Interviewer: The target is an SDR family oxidoreductase from Herbidospora: MSKEFLGRRAVVTGGSQGIGAAVARRLLDGGARVVVTAPHRVPETPGDAILVEGDPASLEGAGTTAEEALGVLGGCDILVNNAGAMPDEAWQDSIDGDFLSAVRMTAALMPALRRSGHAAIVNVSAHCRVAEAALNTYTRSLARELAPQGIRVTIVTQGEPSEVAELVAMLASDRGRWMTGADYHVDGGSRAL

The starting design is a 63-residue minibinder: MDDDDEDDEEIEDILDFIFEEFMADFEAELSELDDDFSDEEREEISDYFRSAFKQVERESFNN

Here is the predicted structure of the unmutated complex.
């Protein structure tokens, strides 16, 4: 079988269940070493993933989480920011929990991502439209800033976990090396074009 | 040379650049959500983001 992520080191936030677990499983199947962040392991959590406990919704938690992940992995080639799914959440809470968590984890891992030489950041969008707008904007801005350094930044919408995981894997792999700064939809919203 | 200073400076530079580009593009994106938000609500959201991002910047330098 193809081991398209052999030698790659990945951090997946919110990776113990749901979309995050599907992403982690897919990256593991491709041969990556994967750290997932979460408060604790649950039955959905891929057994081969290394769990780092933490709350990336605060800078202190994100910094500690990043240090532990780097201690385990020795570096980072792939960061998947999987924002929380809180559809009834007030926009202030979603900004704090979904958007700022991605900013904090990205900042904390940025030195390692720059040292990778082939890093990719894939953001999974939020349910709240304000936080989604913020993540879309952040993705485009960061992609423009990091393109000269060969770091790609993309965002995918929420959707069926296995389908999101396949798109994340494509974007994170060498197959996605020409893709940065765009949002990608698993529901096929642009397929008619 | 000790490498922590270089890492902190790189993070600060990235955050400052992202903040400037972010706010311009984010306010444009917010204006496209006219159906969901009033002008006053969009201003409140923008002010919250400015404050929240500055807080992340301060946290990054207070290790």
């Amino acid at each position: 079988m193809s081991k398209e992520f052999l030698g790659r080191r990945a951090v997946v936030t919110g990776g113990s269940q749901g979309i995050g677990a599907a992403v982690a499983r897919r990256l593991l199947d491709g041969g990556a070493r994967v750290v997932v962040t979460a408060p604790h392991r649950v039955p959905e959590t891929p057994g081969d993933a290394i769990l780092v406990e933490g709350d990336p919704a605060s800078l202190e938690g994100a910094g500690t989480t990043a240090e532990e992940a780097l201690g385990v992995l020795g570096g980072c080639d792939i960061l998947v920011n999987n924002a929380g799914a809180m559809p009834d959440e007030a926009w202030q809470d979603s900004i704090d929990g979904d958007f700022l968590s991605a900013v904090r984890m990205t900042a904390a891992l940025m030195p390692a991502l720059r040292r990778s030489g082939h890093a990719a950041i894939v953001n999974v969008s939020a349910h709240c439209r304000v936080a989604e707008a913020a993540l879309n904007t952040y993705t485009r801005s960061l992609a423009r800033e990091l393109a000269p350094q060969g770091i790609r930044v993309t965002i995918v919408t929420q959707g069926e976990p296995s389908e999101v995981a396949e798109l994340v894997a494509m974007l994170a792999s060498d197959r996605g090396r020409w893709m940065t700064g765009a949002d990608y939809h698993v529901d096929g919203g642009s397929r008619a074009l | 040379m000790d490498d922590d200073d270089e890492d902190d400076e790189e993070i600060e530079d990235i955050l400052d650049f992202i903040f400037e580009e972010f706010m311009a593009d984010f306010e444009a994106e917010l204006s496209e959500l006219d159906d969901d938000f009033s002008d006053e609500e969009r201003e409140e959201i923008s002010d919250y983001f400015r404050s929240a991002f500055k807080q992340v910047e301060r946290e990054s330098f207070n290790n």

Where do they meet?

Designer: The binder lays two helices and their connecting loop across a helical face of the target. Hydrophobic target residues such as W91, I95, F99, V130, A134 and Y138 sit among charged ones, including D96, R104, R114, R129, R144 and E145. All structures and binding outcomes here are computed predictions, not measurements.

Interviewer: With the starting design as the reference, what verdict would you give E29K with Y48R?

Designer: Favourable; predicted binding goes up, and this mutant becomes the reference. In the first helix, K29 keeps touching the target's A133 but loses the salt bridge to R140. In the second, R48 still packs against W91 and I95, and replaces tyrosine's hydrogen bond to D96 with a salt bridge. The binder's I11 and I18 also gain contacts, so no single feature can take the credit.

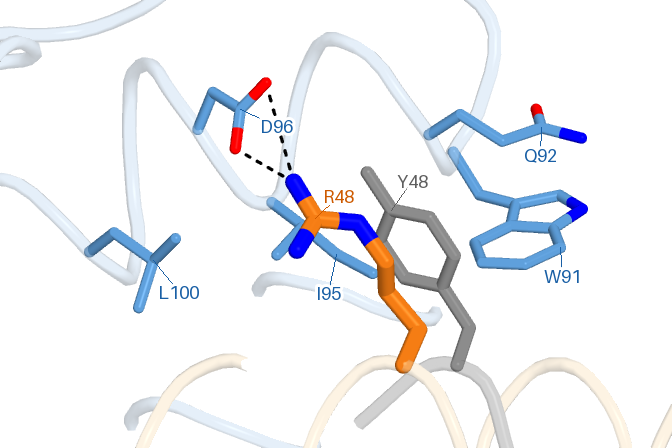
Y48R beside the target's W91, Q92, I95, D96 and L100, with the old side chain gray, the new one orange and target residues blue. These views use one predicted model apiece and draw its polar contacts as dashes; the description keeps to bonds found in a majority of the models.

Interviewer: How does E59V compare with the reference?

Designer: Its predicted affinity falls short. The binder's E59, in the second helix, rests against the target's L59, and the mutant has no reliable pose. Valine is shorter, uncharged and less suited to helices, any of which might matter.

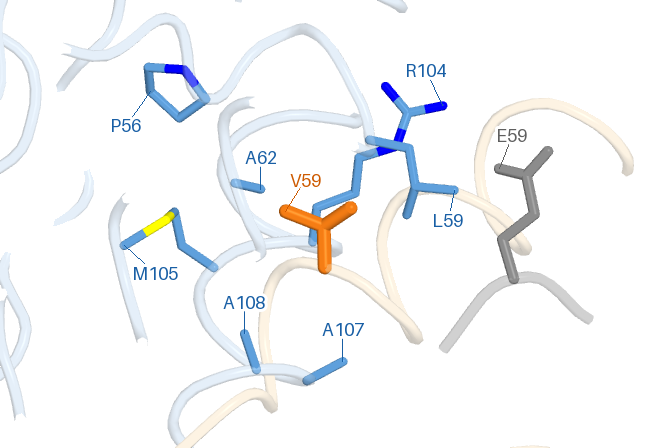
E59V laid onto the earlier design's pose, near the target's L59, R104, A107 and A108.

Interviewer: How does L15Y with R48Q fare?

Designer: Worse in the prediction. The binder's L15 only grazes the target's A107 and M110, while R48 pairs with D96. Glutamine cannot form that salt bridge, and tyrosine may crowd the first helix, but without a trustworthy pose the cause stays open.

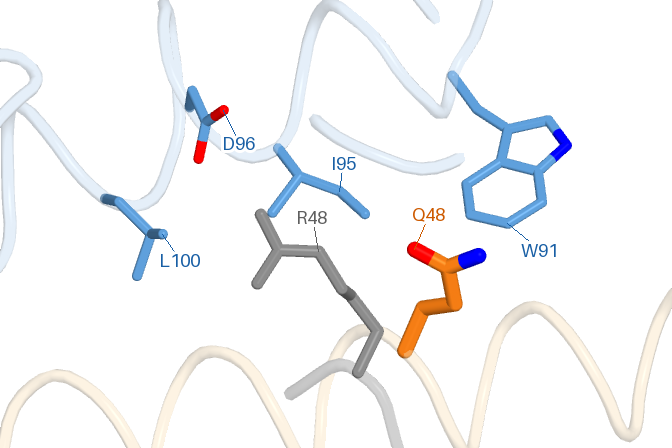
R48Q with the target's W91, I95, D96 and L100.

Interviewer: Your verdict on L33M?

Designer: Favourable; modelled binding rises, and this is the new reference. Leucine in the binder's loop touches the target's V130, whereas methionine lies against R129. Its longer, flexible side chain may fit better along the arginine's hydrocarbon stem.

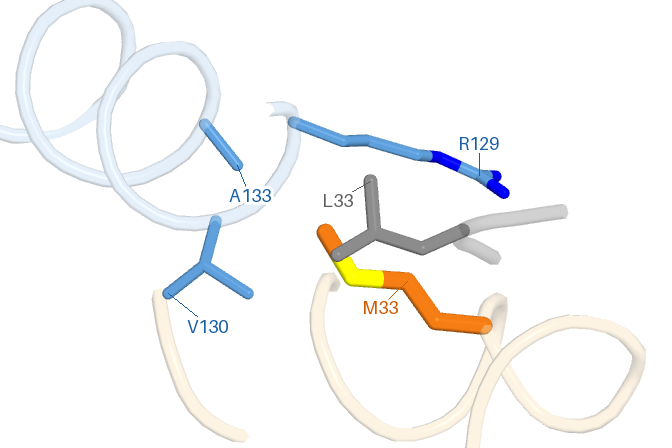
L33M near the target's R129, V130 and A133.

Interviewer: How does E21Q with R48Y compare?

Designer: It is predicted to outperform the reference, and replaces it. In the first helix, E21 forms a salt bridge with the target's R144 but also sits close to the like-charged E145. Glutamine gives up both the attraction and the repulsion, just brushing S141 and R144. The restored Y48 hydrogen-bonds to D96 and packs against I95 and L100. Either change could be responsible, but position 48 evidently does not require a positive charge.

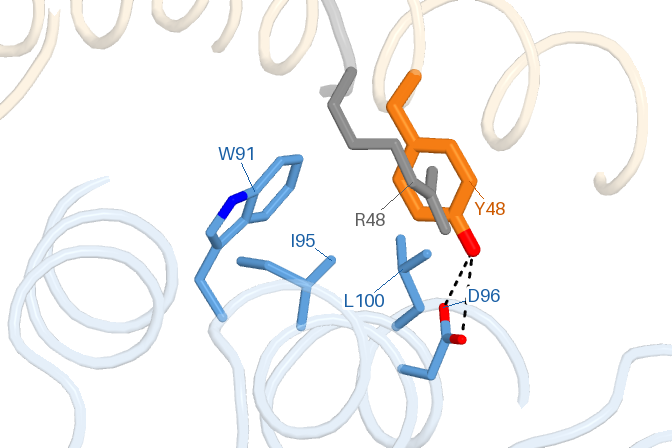
R48Y among the target's W91, I95, D96 and L100.

Interviewer: How does E10L with F26Q fare?

Designer: Far worse, by the prediction. Both lie in the binder's first helix, where E10 pairs with the target's R114 and F26 covers A133 and A134. The model cannot place this mutant with confidence. Removing a charge pair and putting a polar group over small hydrophobic residues could both be costly.

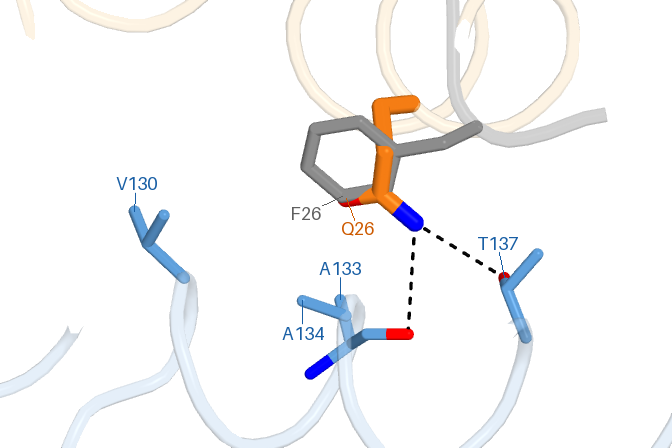
F26Q beside the target's V130, A133, A134 and T137.

Interviewer: What is the verdict on F53I?

Designer: Neutral; predicted binding is about flat, so the reference stays. From the second helix, F53 reaches the target's F99 and V103, while the smaller isoleucine makes no lasting contact. The binder's Y48 and F49 rearrange their packing, which may compensate.

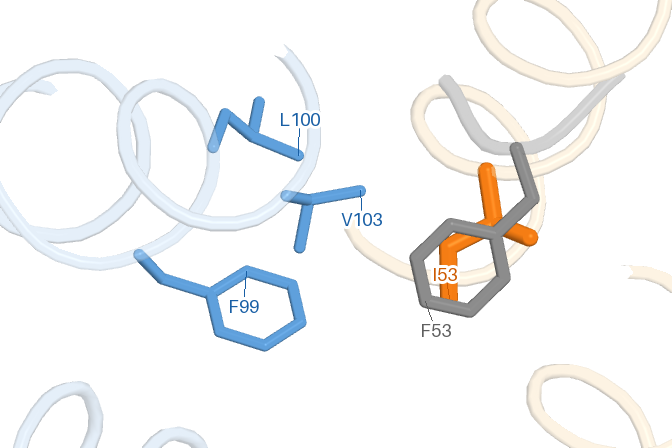
F53I near the target's F99, L100 and V103.

Interviewer: How does I14W with I45Y compare?

Designer: It falls short in computed affinity. In the first helix, I14 touches the target's R114, whereas tryptophan reaches A107, M110 and L142. In the second, Y45 keeps isoleucine's partners, W91 and V130. Meanwhile the binder's I11 loses M110 and R114, so the added bulk may displace useful packing.

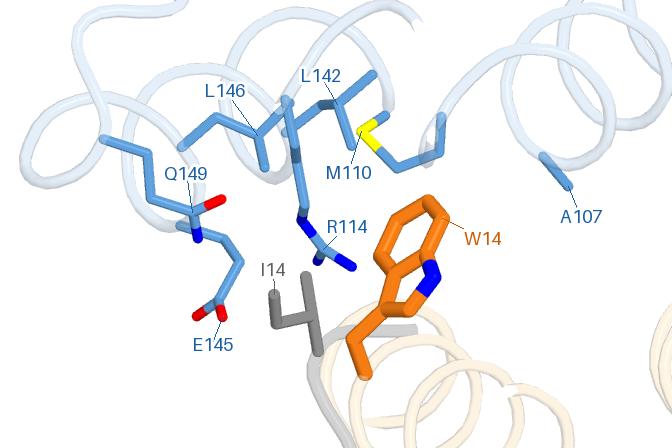
I14W with the target's A107, M110, R114 and L142 among the surrounding residues.

Interviewer: And how does Q55M fare?

Designer: Predicted binding is worse. Q55, in the second helix, skims the target's L59 and R104, and methionine skims only L59. Elsewhere, the binder's F19 loses V103 and Y48 loses packing on D96 and L100, though other contacts appear. The small local difference does not readily explain the drop.

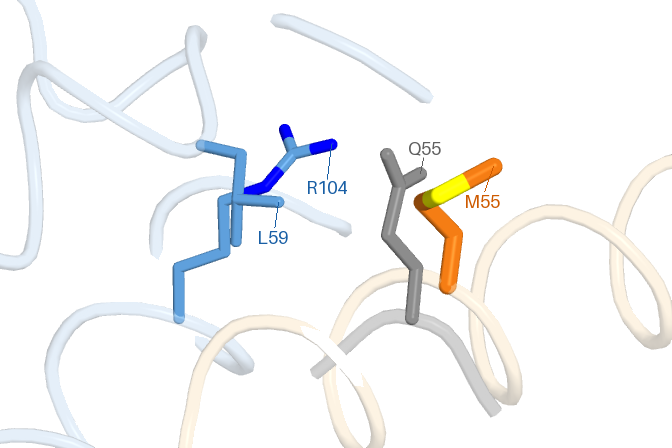
Q55M beside the target's L59 and R104.

Interviewer: What verdict does F53H with S60I get?

Designer: Neutral; expected binding hardly moves, and neither change is kept. Histidine loses phenylalanine's hold on the target's F99 and V103. Near the end of the same helix, isoleucine packs against A107 and A108, where serine only grazes A107. A gain may offset a loss, although F53I already suggests that the ring at 53 is dispensable.

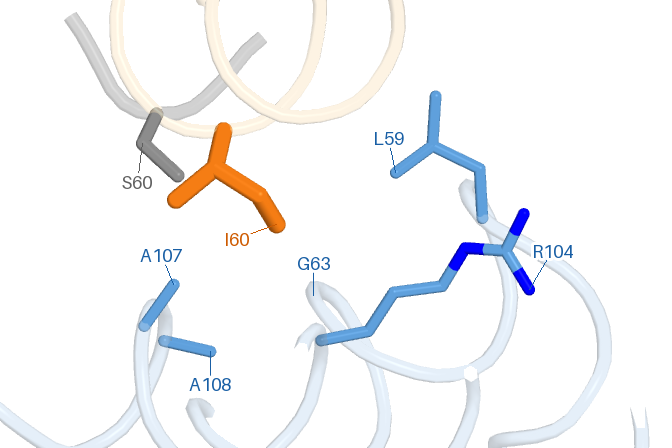
S60I near the target's L59, R104, A107 and A108.

Interviewer: How does I45T with E59Q compare?

Designer: It falls far short in predicted affinity. The binder's I45 packs against the target's W91 and V130, and E59 against L59; the mutant yields no dependable pose. Threonine offers that hydrophobic patch less surface. Like valine earlier, glutamine also removes the charge at 59, so either change may contribute.

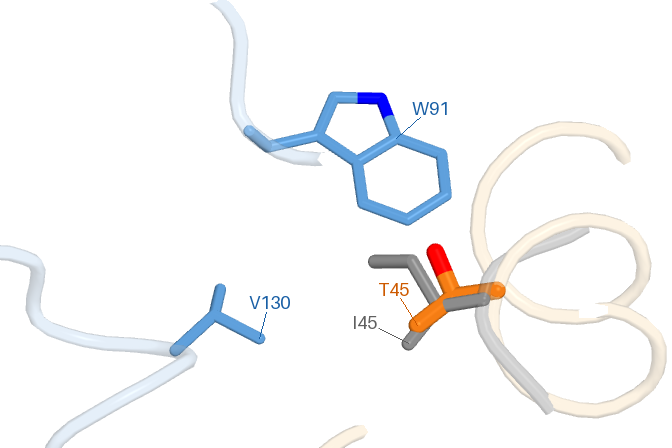
I45T with the target's W91 and V130.

Interviewer: How does E10S with F22W fare?

Designer: Far worse in the model. Serine loses the salt bridge to the target's R114. In the middle of the first helix, tryptophan retains phenylalanine's contacts with F99, A134, T137 and Y138, and adds hydrogen bonds to T137 and the backbone of A134. However, the binder's F19 and Y48 lose some packing. The larger ring may shift the helices, or the missing charge may dominate; extra hydrogen bonds do not guarantee a gain.

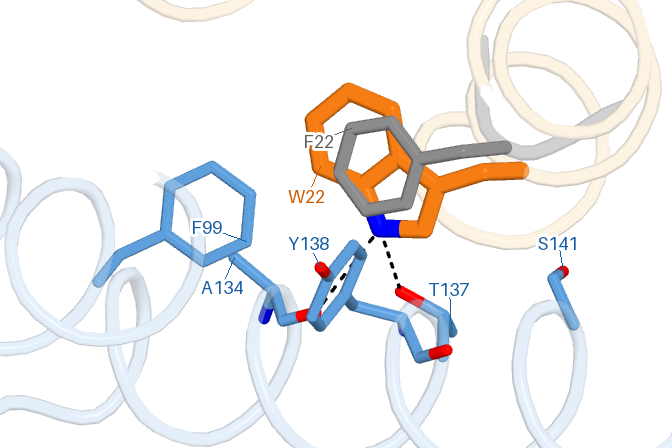
F22W among the target's F99, A134, T137, Y138 and S141.

Interviewer: Your verdict on D13E?

Designer: Neutral; computed binding is essentially level, and the reference stands. Neither side chain at this first-helix position keeps contact with the target, and the charge is unchanged.

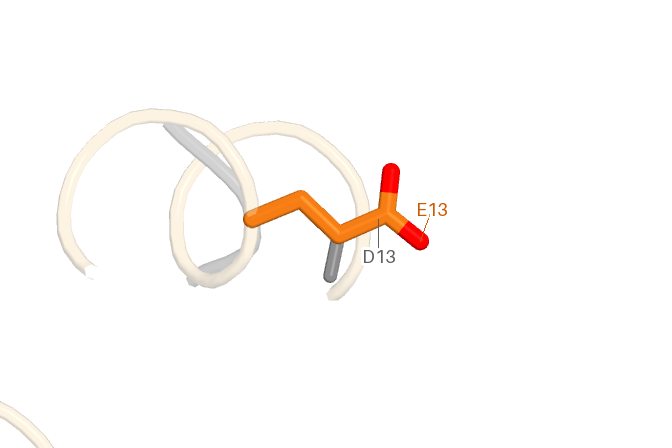
D13E, with no target residue close enough to be drawn.

Interviewer: How does F19L with F22L compare?

Designer: It is predicted to fall short. L19 no longer reaches the target's V103. L22 keeps T137 and Y138 and picks up S141, but loses F99 and A134. The binder's D25 gains polar contacts with T137 and R140, which apparently do not make up for the lost hydrophobic packing.

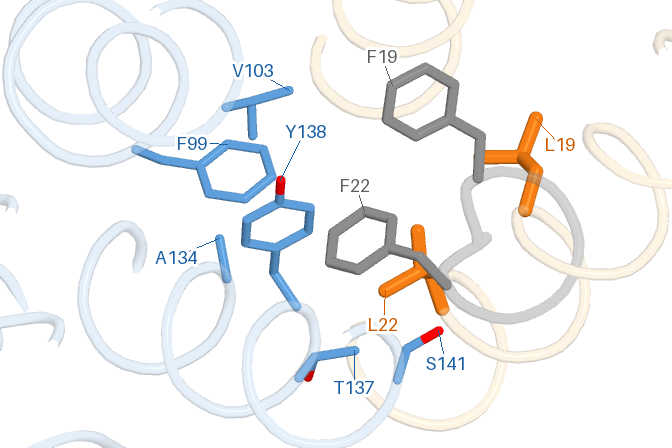
F22L and F19L near the target's F99, V103, A134, T137, Y138 and S141.

Interviewer: How does D4E with E10D fare?

Designer: About equally in the prediction, so neither is carried forward. Near the binder's N-terminus, D4 only brushes the target's R115, and glutamate has no regular partner. D10 preserves the salt bridge to R114, so the shorter acid seems to serve.

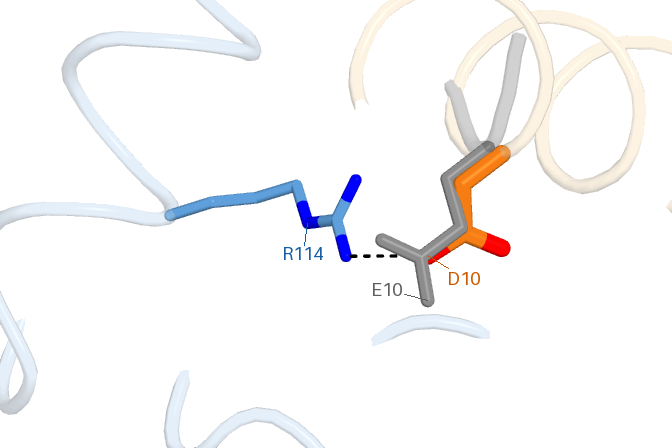
E10D beside the target's R114.

Interviewer: What about the verdict on E10D with F49Y?

Designer: Neutral; predicted binding stays about flat, and the reference is unchanged. This time D10 has no stable contact, which cautions against treating the R114 bridge as essential. In the second helix, Y49 keeps phenylalanine's packing on the target's I95, F99 and A134 and adds V130, while the binder's Y48 loses its hydrogen bond to D96. These shifts may cancel out.

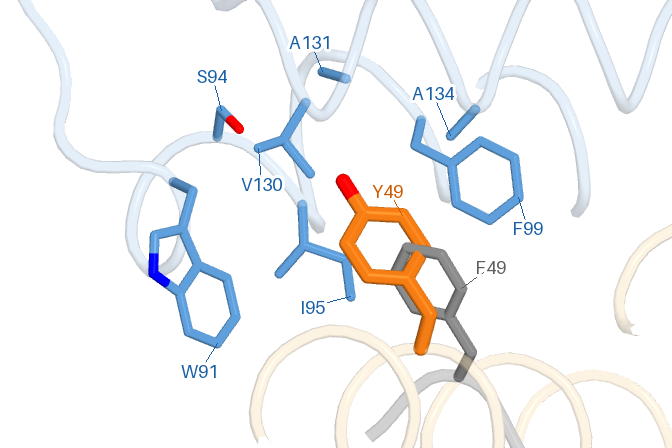
F49Y with the target's I95, F99, V130 and A134 among its neighbours.

Interviewer: How does F17M with F19Y compare?

Designer: It outperforms the reference in predicted affinity and takes its place. Both first-helix positions keep their partners: M17 lies against the target's E145, and Y19 against V103. Methionine adds flexibility and tyrosine a hydroxyl, but the contacts do not explain the gain or show which change supplies it.

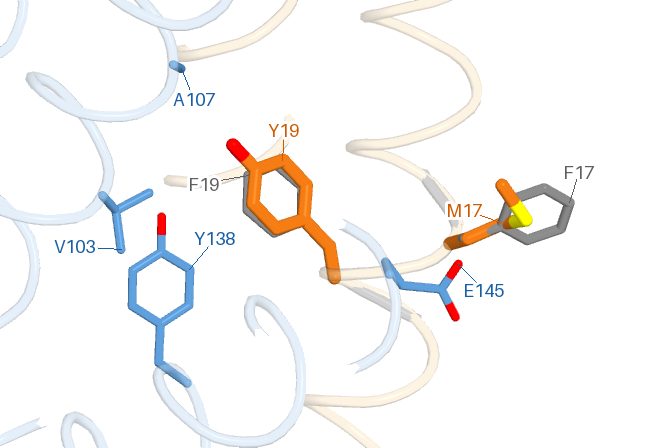
F19Y and F17M near the target's V103, A107, Y138 and E145.

Interviewer: Which design is best overall?

Designer: That last mutant, which carries F17M, F19Y, E21Q, E29K and L33M, with position 48 back to tyrosine. Its interface is modelled with confidence, and its predicted binding is far better than the start's.

Its sequence is: MDDDDEDDEEIEDILDMIYEQFMADFEAKLSEMDDDFSDEEREEISDYFRSAFKQVERESFNN

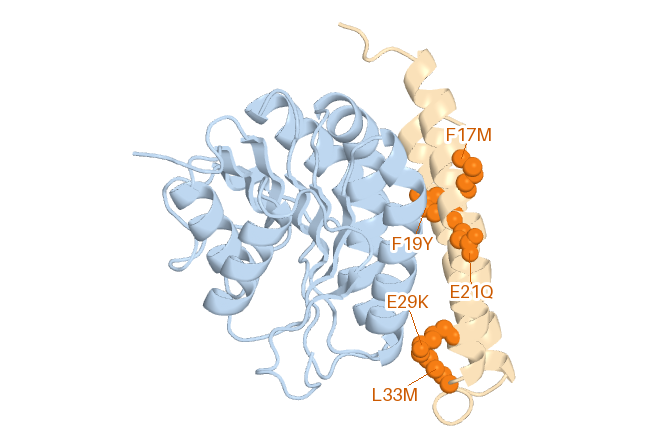
The final complex, with the target pale blue, the binder pale orange and side chains that differ from the start as orange spheres.

Interviewer: So what does this target want from a binder?

Designer: The predictions favour a continuous hydrophobic face. On the binder's first helix, I11 covers the target's M110 and P111, I18 lies among Y138, L142 and L146, and F22 and F26 cover the stretch from F99 to A133 and A134. On the second, I45 meets W91 and V130, and an aromatic ring at 49 meets I95 and F99. Position 48 suits a side chain that can both pack on I95 and bond to D96, as tyrosine and arginine do.

Around that face, they favour methionine at 33, the only gain traced to a single change. M17, Y19, Q21 and K29 each arrive with another change, so their individual value is uncertain. The favoured designs retain acids at 10 and 59, and the best also pairs D7 and D36 with the target's R114 and R129. Positions 13 and 53 tolerate the substitutions tried.

The predictions argue against valine at 59 and methionine at 55. With less certainty, since these come from paired changes, they also disfavour resizing F22, making 26 or 45 polar, and adding bulk at 14, 15 or 45.